Biochemist: The target is Flowering locus T, a flowering signal in plants: MSVDPLTRGRVVGDVVDPFTKLVSLRVFHNNRLVVNGTELRPSAIASRPRVDVGGDDFREFYTLVMVDPDAPTPTNPTLREYLHWLVTDIPASTSANFGRELICYENPRPISGIHRMVFVLFRQLGRDTVYGPDMRQNFNTREFATQYNLGYPVAAVYFNCQRDSGTGGRRFRPENY
The starting design is a 68-residue minibinder: MTKEEKLKELVEFFIDLMADIKEKQKKNLNSKESFQVGDYESKEDYTEAVLERLYKSFLKEYEKILNQ

Predicted structure:
Amino acid sequence: MSVDPLTRGRVVGDVVDPFTKLVSLRVFHNNRLVVNGTELRPSAIASRPRVDVGGDDFREFYTLVMVDPDAPTPTNPTLREYLHWLVTDIPASTSANFGRELICYENPRPISGIHRMVFVLFRQLGRDTVYGPDMRQNFNTREFATQYNLGYPVAAVYFNCQRDSGTGGRRFRPENY
Amino acid sequence: MTKEEKLKELVEFFIDLMADIKEKQKKNLNSKESFQVGDYESKEDYTEAVLERLYKSFLKEYEKILNQ
């Protein structure tokens, strides 16, 4: 019947290959659960979200990536993908706060167009098996998953974000891209 | 591996995990960064809920091995 939101939003395709959701992933910005494909303003995502991870085996550990495949603009995404946050070693049934933050949260501040902010969850082979990249720009979620034998995603969620409609908007800051 | 050896490894793993969680709790409590606790009254209450969930998961696995 209807196409799932991740395929409709081209998260499947642009960021990840098709996968089966196996683990609960709940992302909260300002105590509001992110629903696939909804829009959040930059002010609502200024702070690091709470991310609750499911799983029923406390010996399993998860990697969470947060990427923008539309950076710096969706019509010319030369920084695809821009890595906003990377947390590894999240124990099952806990949250990202109990993982290892390898790339600290950098709040999205789109300069133009509507950007997808994509959270992807992977199951790790074991504890302490995943390391971070040297830079945020041109991150490749698929290649990262292959490099660390993460397999297919076990969950993903995304929201849309665009520049605030205020006068002048966000100042251009090249060091953020 | 014997049942006893499996149970010992599970307990050692769980104890190590609990120590790691408590270490991260200390860092979270000392951080000025906003920590969203939503449904909970404090960061301590949130961590207690996490610890409780992990303990239940541990007991489930322990009983599974014990009853094999």
């Amino acid at each position: 019947m209807s196409v799932d939101p991740l395929t409709r939003g081209r998260v499947v395709g642009d960021v990840v290959d098709p996968f089966t959701k196996l683990v609960s992933l709940r992302v909260f910005h300002n105590n509001r659960l992110v629903v696939n494909g909804t829009e959040l303003r930059p002010s609502a995502i200024a702070s690091r979200p709470r991310v609750d991870v499911g799983g029923d085996d406390f010996r399993e550990f998860y990697t969470l990536v947060m990427v923008d495949p539309d950076a710096p603009t969706p019509t010319n995404p030369t920084l695809r993908e821009y890595l906003h946050w990377l947390v590894t070693d999240i124990p099952a049934s806990t949250s990202a706060n109990f993982g290892r933050e390898l790339i600290c949260y950098e709040n999205p501040r789109p300069i133009s167009g509507i950007h997808r902010m994509v959270f992807v969850l992977f199951r790790q082979l074991g504890r302490d098996t995943v390391y971070g990249p040297d830079m945020r720009q041109n991150f490749n979620t698929r290649e990262f998953a292959t490099q660390y034998n993460l397999g297919y995603p076990v969950a993903a969620v995304y929201f849309n974000c665009q520049r605030d409609s205020g006068t002048g908007g966000r100042r251009f800051r090249p060091e953020n891209y | 591996m014997t049942k006893e050896e499996k149970l010992k490894e599970l307990v050692e793993f769980f104890i190590d995990l609990m120590a790691d969680i408590k270490e991260k709790q200390k860092k979270n409590l000392n951080s000025k960064e906003s920590f969203q606790v939503g449904d909970y009254e404090s960061k301590e209450d949130y961590t207690e809920a996490v610890l409780e969930r992990l303990y239940k998961s541990f007991l489930k696995e322990y009983e599974k091995i014990l009853n094999q």
How does it sit?

Structural biologist: Two helices and their connecting loop lie against the target. Binder L10, F13, F14, L17 and F58 gather around the target's own F58, while binder I21, K24, Y46, T47 and V50 surround target F98. Every structure and outcome here is computed, with no experimental confirmation.

Biochemist: Does S57E, in the second helix, leave predicted binding intact?

Structural biologist: Yes, essentially untouched. The serine hydrogen-bonds to the backbone of target D56 and F58, whereas glutamate only grazes that F58. Those bonds appear dispensable, and the starting design remains the incumbent.

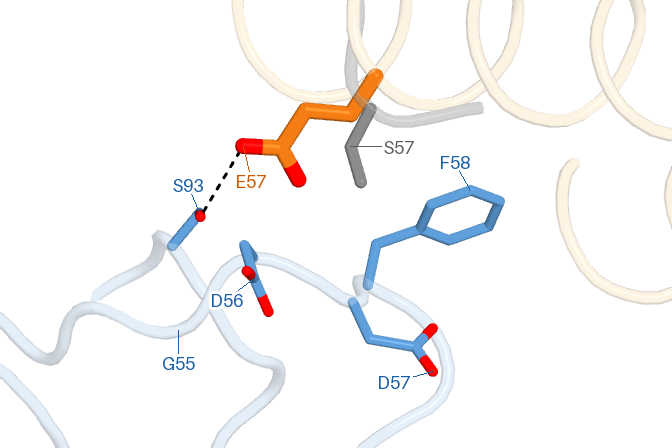
S57E near target D56, D57 and F58, with the old side chain gray, the new one orange and target residues blue. Only one of the repeated predictions is pictured each time, with dashes for its possible hydrogen bonds; the description keeps to bonds found in a majority of the models.

Biochemist: With F35Y+Y46H+S57A, is modelled binding tightened or loosened?

Structural biologist: Seemingly neither, so none is kept. In the loop, Y35 adds a hydrogen bond to target N97. In the second helix, H46 gives up the tyrosine's bonds to target D52 and S95, and A57 keeps only its packing against target F58. Gains and losses may cancel.

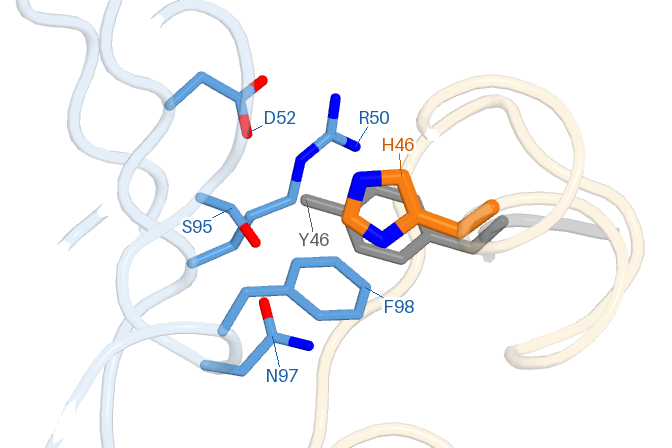
Y46H with target R50, D52, S95, N97 and F98.

Biochemist: Is the R53Y+F58L+E61D candidate predicted to bind more tightly than the incumbent?

Structural biologist: No, far less tightly, and it is dropped. Y53 still hydrogen-bonds to target S93, but the smaller L58 and D61 scarcely reach target F58, and the salt bridge to target R59 disappears. Thinner cover on that patch is a plausible cause, though no substitution is isolated.

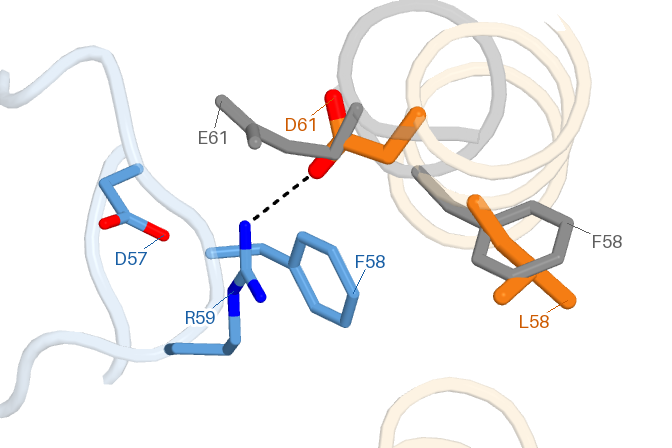
E61D and F58L with target D57, F58 and R59.

Biochemist: Does V37I weaken or strengthen the predicted grip?

Structural biologist: Neither, so it isn't kept. This loop residue goes from brushing target R50 to bonding with it through the binder's backbone, which needs no particular side chain. Binder K60 also pairs with target D56, without evident benefit.

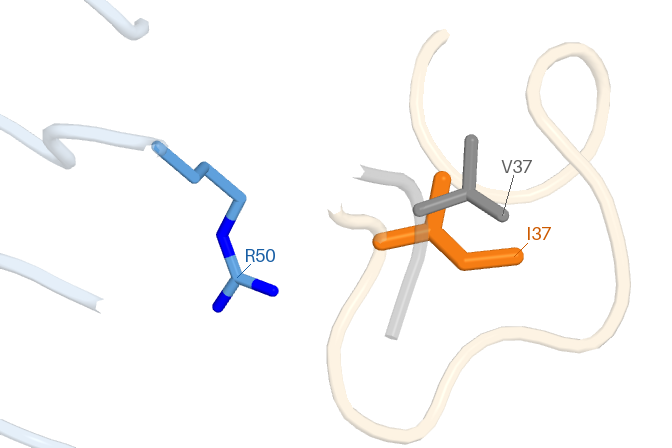
V37I beside target R50.

Biochemist: What is the computed effect of I21F+K24Y+F58R?

Structural biologist: Negative, strongly, and the incumbent stays. No reliable pose emerges, so I can only infer why. Two bulky rings replace first-helix residues lying against target F98, and a charge replaces the binder ring that meets target F58. Both hydrophobic patches could suffer.

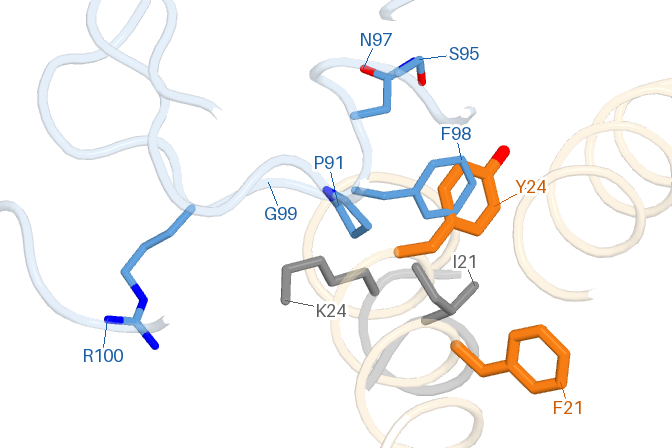
K24Y and I21F laid onto the earlier design's pose, near target P91, F98 and G99.

Biochemist: Does F13V+S34H+S57I leave modelled binding intact?

Structural biologist: Yes, about unchanged, and it isn't adopted. Shrinking F13 in the first helix loses target R59 and F61 but keeps target F58, which I57 also touches. Loop residue 34 stays marginal, skimming target R48 instead of S47. The ring at binder position 13 seems replaceable in this company.

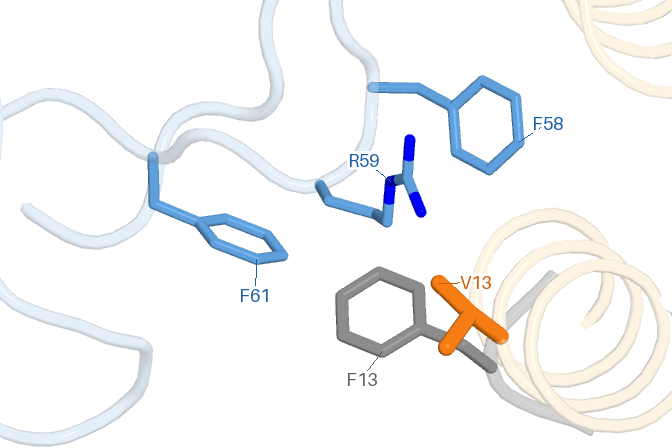
F13V with target F58, R59 and F61.

Biochemist: With F35Y alone, is predicted binding tightened or loosened?

Structural biologist: Seemingly neither, so the phenylalanine stays. Either ring rests against target N97, and this time the hydroxyl forms no hydrogen bond.

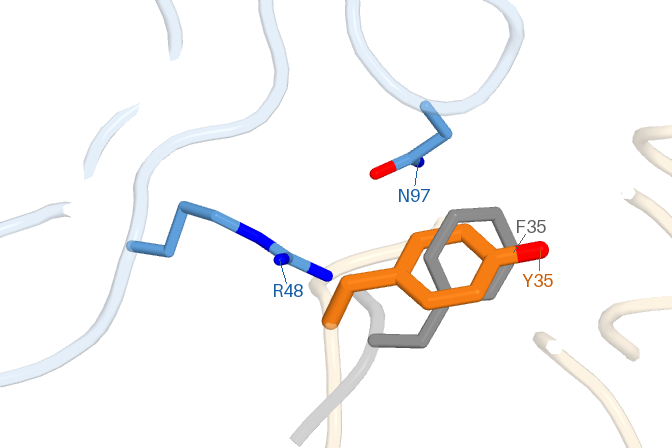
F35Y with target R48 and N97.

Biochemist: Is K24F expected to bind more tightly than the incumbent?

Structural biologist: No, less tightly, so the lysine stays. Its flexible chain lies along target F98 and G99, whereas the new ring hardly meets F98. A rigid aromatic probably cannot follow the same path, however hydrophobic it is.

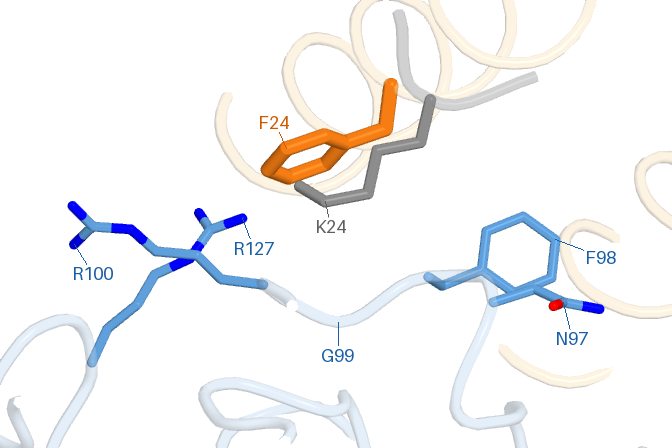
K24F near target N97, F98 and G99.

Biochemist: Does E33I weaken or strengthen the modelled grip?

Structural biologist: Neither, and it is set aside. The loop loses its salt bridge to target R48, which isoleucine only brushes. Charge pairs exposed to water often contribute little, and that may apply here.

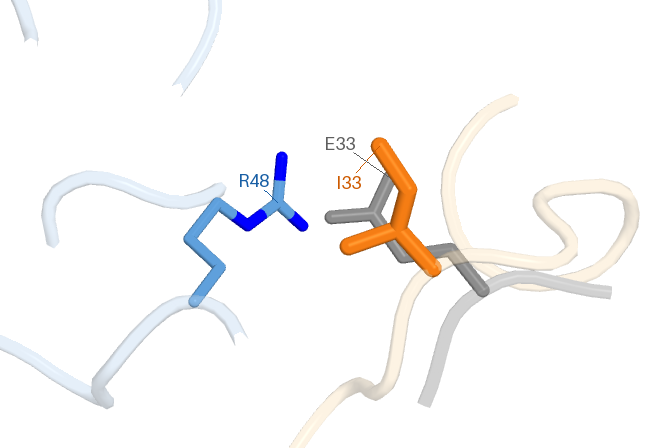
E33I beside target R48.

Biochemist: What is the predicted effect of S57M?

Structural biologist: Positive, and it becomes the incumbent. Methionine trades the serine's hydrogen bonds for packing across target D56, D57, F58 and S93, while binder R53 gains a bond to target S93. A long, uncharged chain seems to fill this space. Alanine and isoleucine are shorter, and glutamate brings a negative charge toward two aspartates.

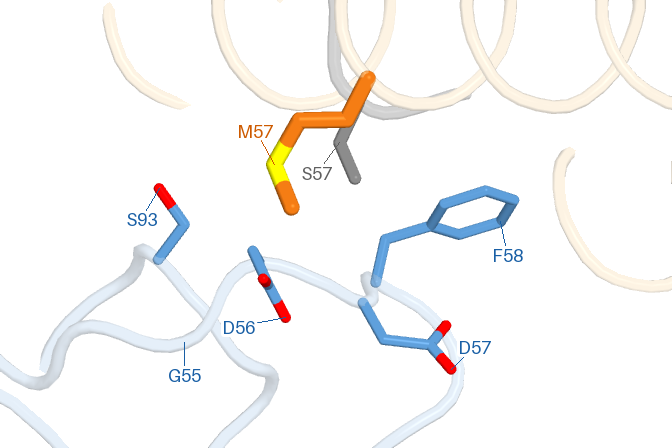
S57M with target G55, D56, D57, F58 and S93.

Biochemist: Does adding N28I+F58Y+E61A leave predicted binding intact?

Structural biologist: Yes, and it improves it, so all three join M57 in the incumbent. Binder N28, in the first helix, has no lasting contact, but isoleucine lies against target N97 and F98. Y58 keeps a ring on target F58, and A61 surrenders the salt bridge to target R59. Binder K24 also gains a bond to the backbone of target G99. This candidate alone cannot apportion the credit.

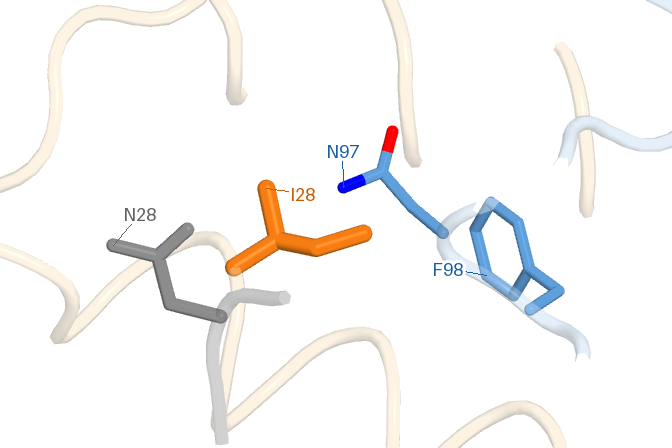
N28I with target N97 and F98, the old binder laid onto the new pose.

Biochemist: With L10F+Q36I+V50E, is computed binding tightened or loosened?

Structural biologist: Loosened greatly, by the look of it, with no trustworthy pose, so it is discarded. In the incumbent, L10 touches target F58 and R59, loop residue Q36 bonds to the backbone of target N30 and N31, and V50 meets target T94 and F98. Crowding, lost hydrogen bonds or a buried charge could each be responsible.

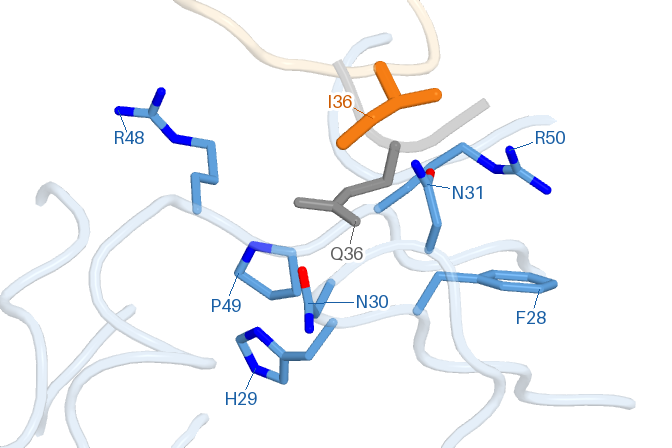
Q36I laid onto the earlier design's pose, near target F28, H29, N30, N31 and R50.

Biochemist: Is M57Q predicted to bind more tightly than the incumbent?

Structural biologist: No, about as tightly, so methionine stays. Glutamine still packs against target D56 and F58, and hydrogen-bonds to target S93 and the F58 backbone. That suggests reach without charge matters more here than hydrophobicity.

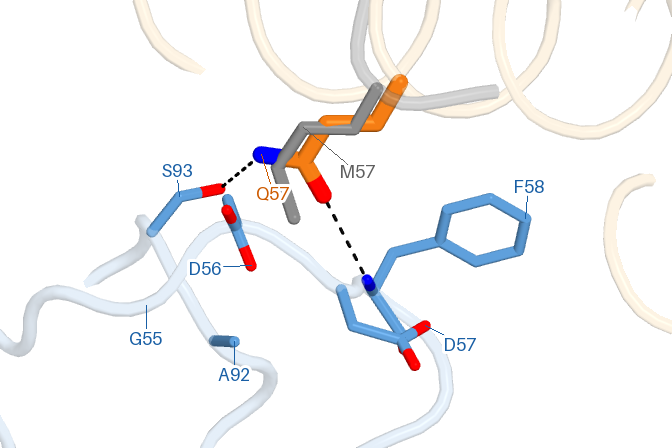
M57Q with target D56, D57, F58 and S93.

Biochemist: Does Q36Y weaken or strengthen the expected grip?

Structural biologist: Neither, and it isn't carried forward. The glutamine's bonds to target N30 and N31 go, as do those from binder V37 and G38 to target N31. The ring lies against target F28, N30 and N31, and its backbone still bonds to target R50. Packing may compensate for the lost bonds.

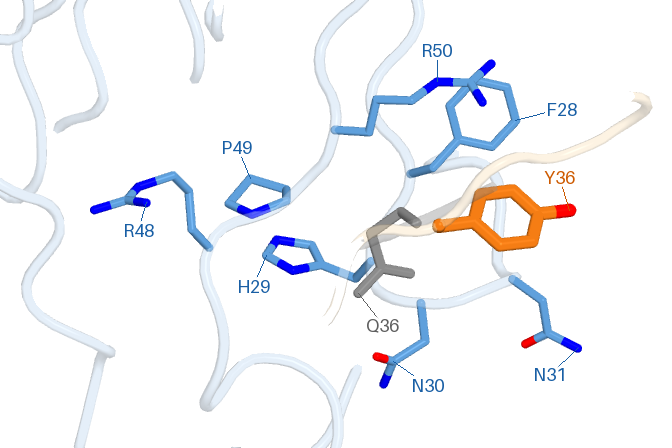
Q36Y with target F28, N30, N31 and R50.

Biochemist: What is the modelled effect of Y46K?

Structural biologist: Negative, so the tyrosine stays. It packs against target R50 and hydrogen-bonds to target D52 and S95. Lysine loses all that and puts a positive charge near the arginine. Since the earlier histidine candidate tolerates losing those bonds, repulsion may be the greater problem.

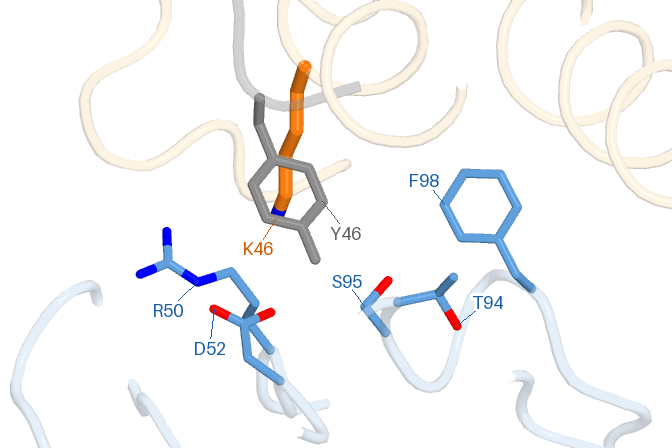
Y46K with target R50, D52 and S95.

Biochemist: Does I28Q leave predicted binding intact?

Structural biologist: No, it impairs binding, and isoleucine is retained. Glutamine gains hydrogen bonds to target N97 but loses contact with target F98. Nonpolar cover on that ring seems worth more, which suggests I28 contributes to the earlier three-way gain.

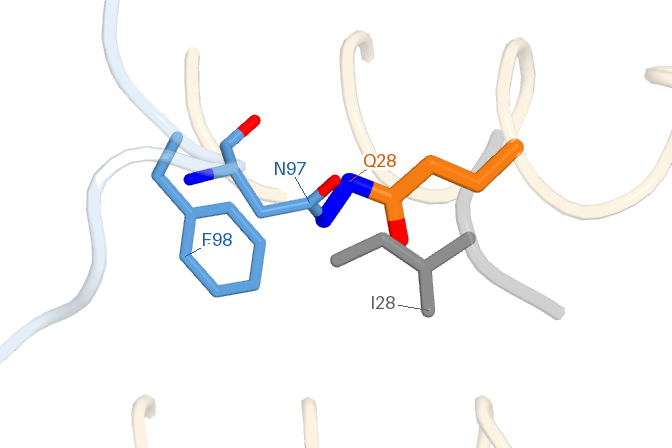
I28Q with target N97 and F98.

Biochemist: With K24S+Y46E+L54Y, is modelled binding tightened or loosened?

Structural biologist: Seemingly neither, so the incumbent stands. S24 still touches target F98 but loses the bond to target G99. E46 forms a salt bridge with target R50, though close to the like-charged target D52. In the second helix, Y54 extends the leucine's contact with target T94 to F58 and A92, bonding to the latter's backbone. These changes may offset each other.

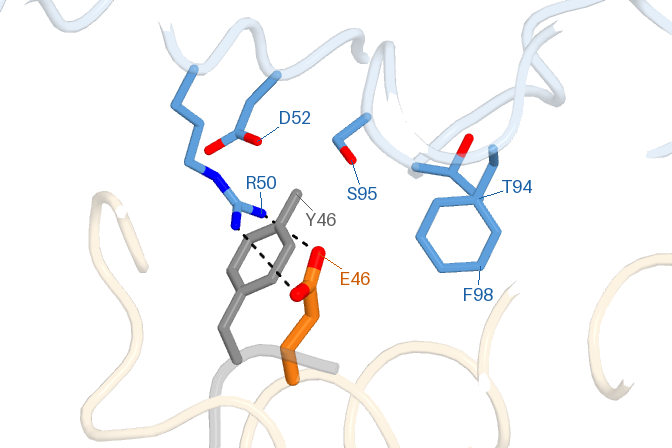
Y46E with target R50, D52 and S95.

Biochemist: Is V50Y predicted to bind more tightly than the incumbent?

Structural biologist: No, less tightly, and it is dropped. Tyrosine keeps the valine's contacts with target T94 and F98, adds target S95 and bonds to target D52. Several binder contacts elsewhere rearrange, perhaps because the bulky ring shifts the fit, but the contacts don't clearly explain the loss.

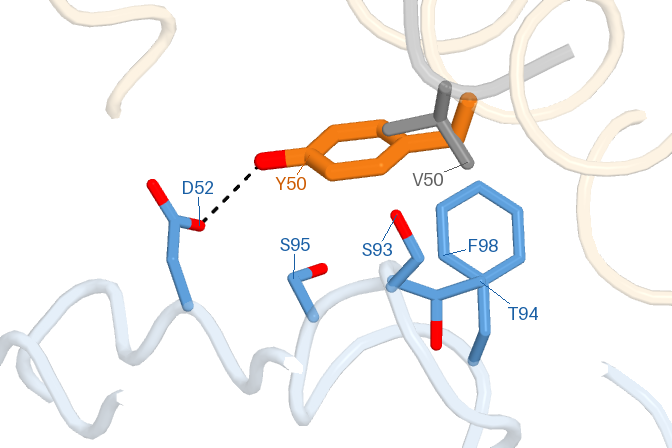
V50Y with target D52, T94, S95 and F98.

Biochemist: Which design comes out best overall?

Structural biologist: The one carrying N28I+S57M+F58Y+E61A, which has a confidently modelled interface and is predicted to bind far better than the start. Its sequence is: MTKEEKLKELVEFFIDLMADIKEKQKKILNSKESFQVGDYESKEDYTEAVLERLYKMYLKAYEKILNQ

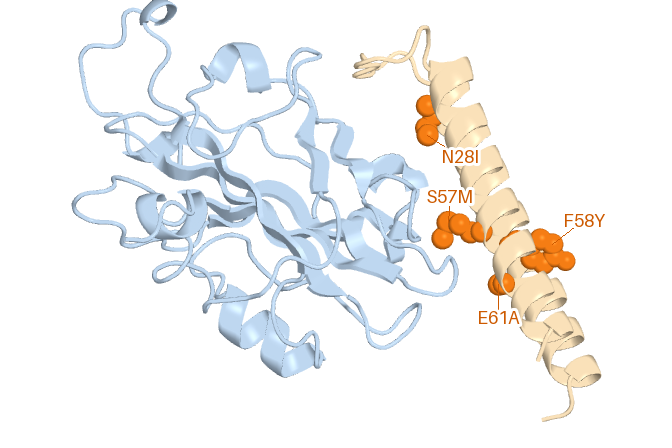
The final complex, with the target pale blue, the binder pale orange and side chains that differ from the start as orange spheres.

Biochemist: What does this target want from a binder?

Structural biologist: The predictions favor covering its two phenylalanines, F58 and F98. Around target F58, the binder uses L10, F13, F14 and L17, with a long, uncharged methionine or glutamine at 57. An aromatic at binder position 58 looks safest, although its replacements all come with other substitutions. Around target F98, the preference is for aliphatic binder residues such as I21, I28 and V50, plus the flexible K24. Binder Y46 and the loop around Q36 hold the region of target R50, with some latitude in side chain.

The predictions disfavor bulky rings at binder positions 24 and 50, a positive charge at 46 and a polar amide at 28. The salt bridges from binder positions 33 and 61 appear expendable, and extra hydrogen bonds seem a poor trade for close nonpolar packing on target F98.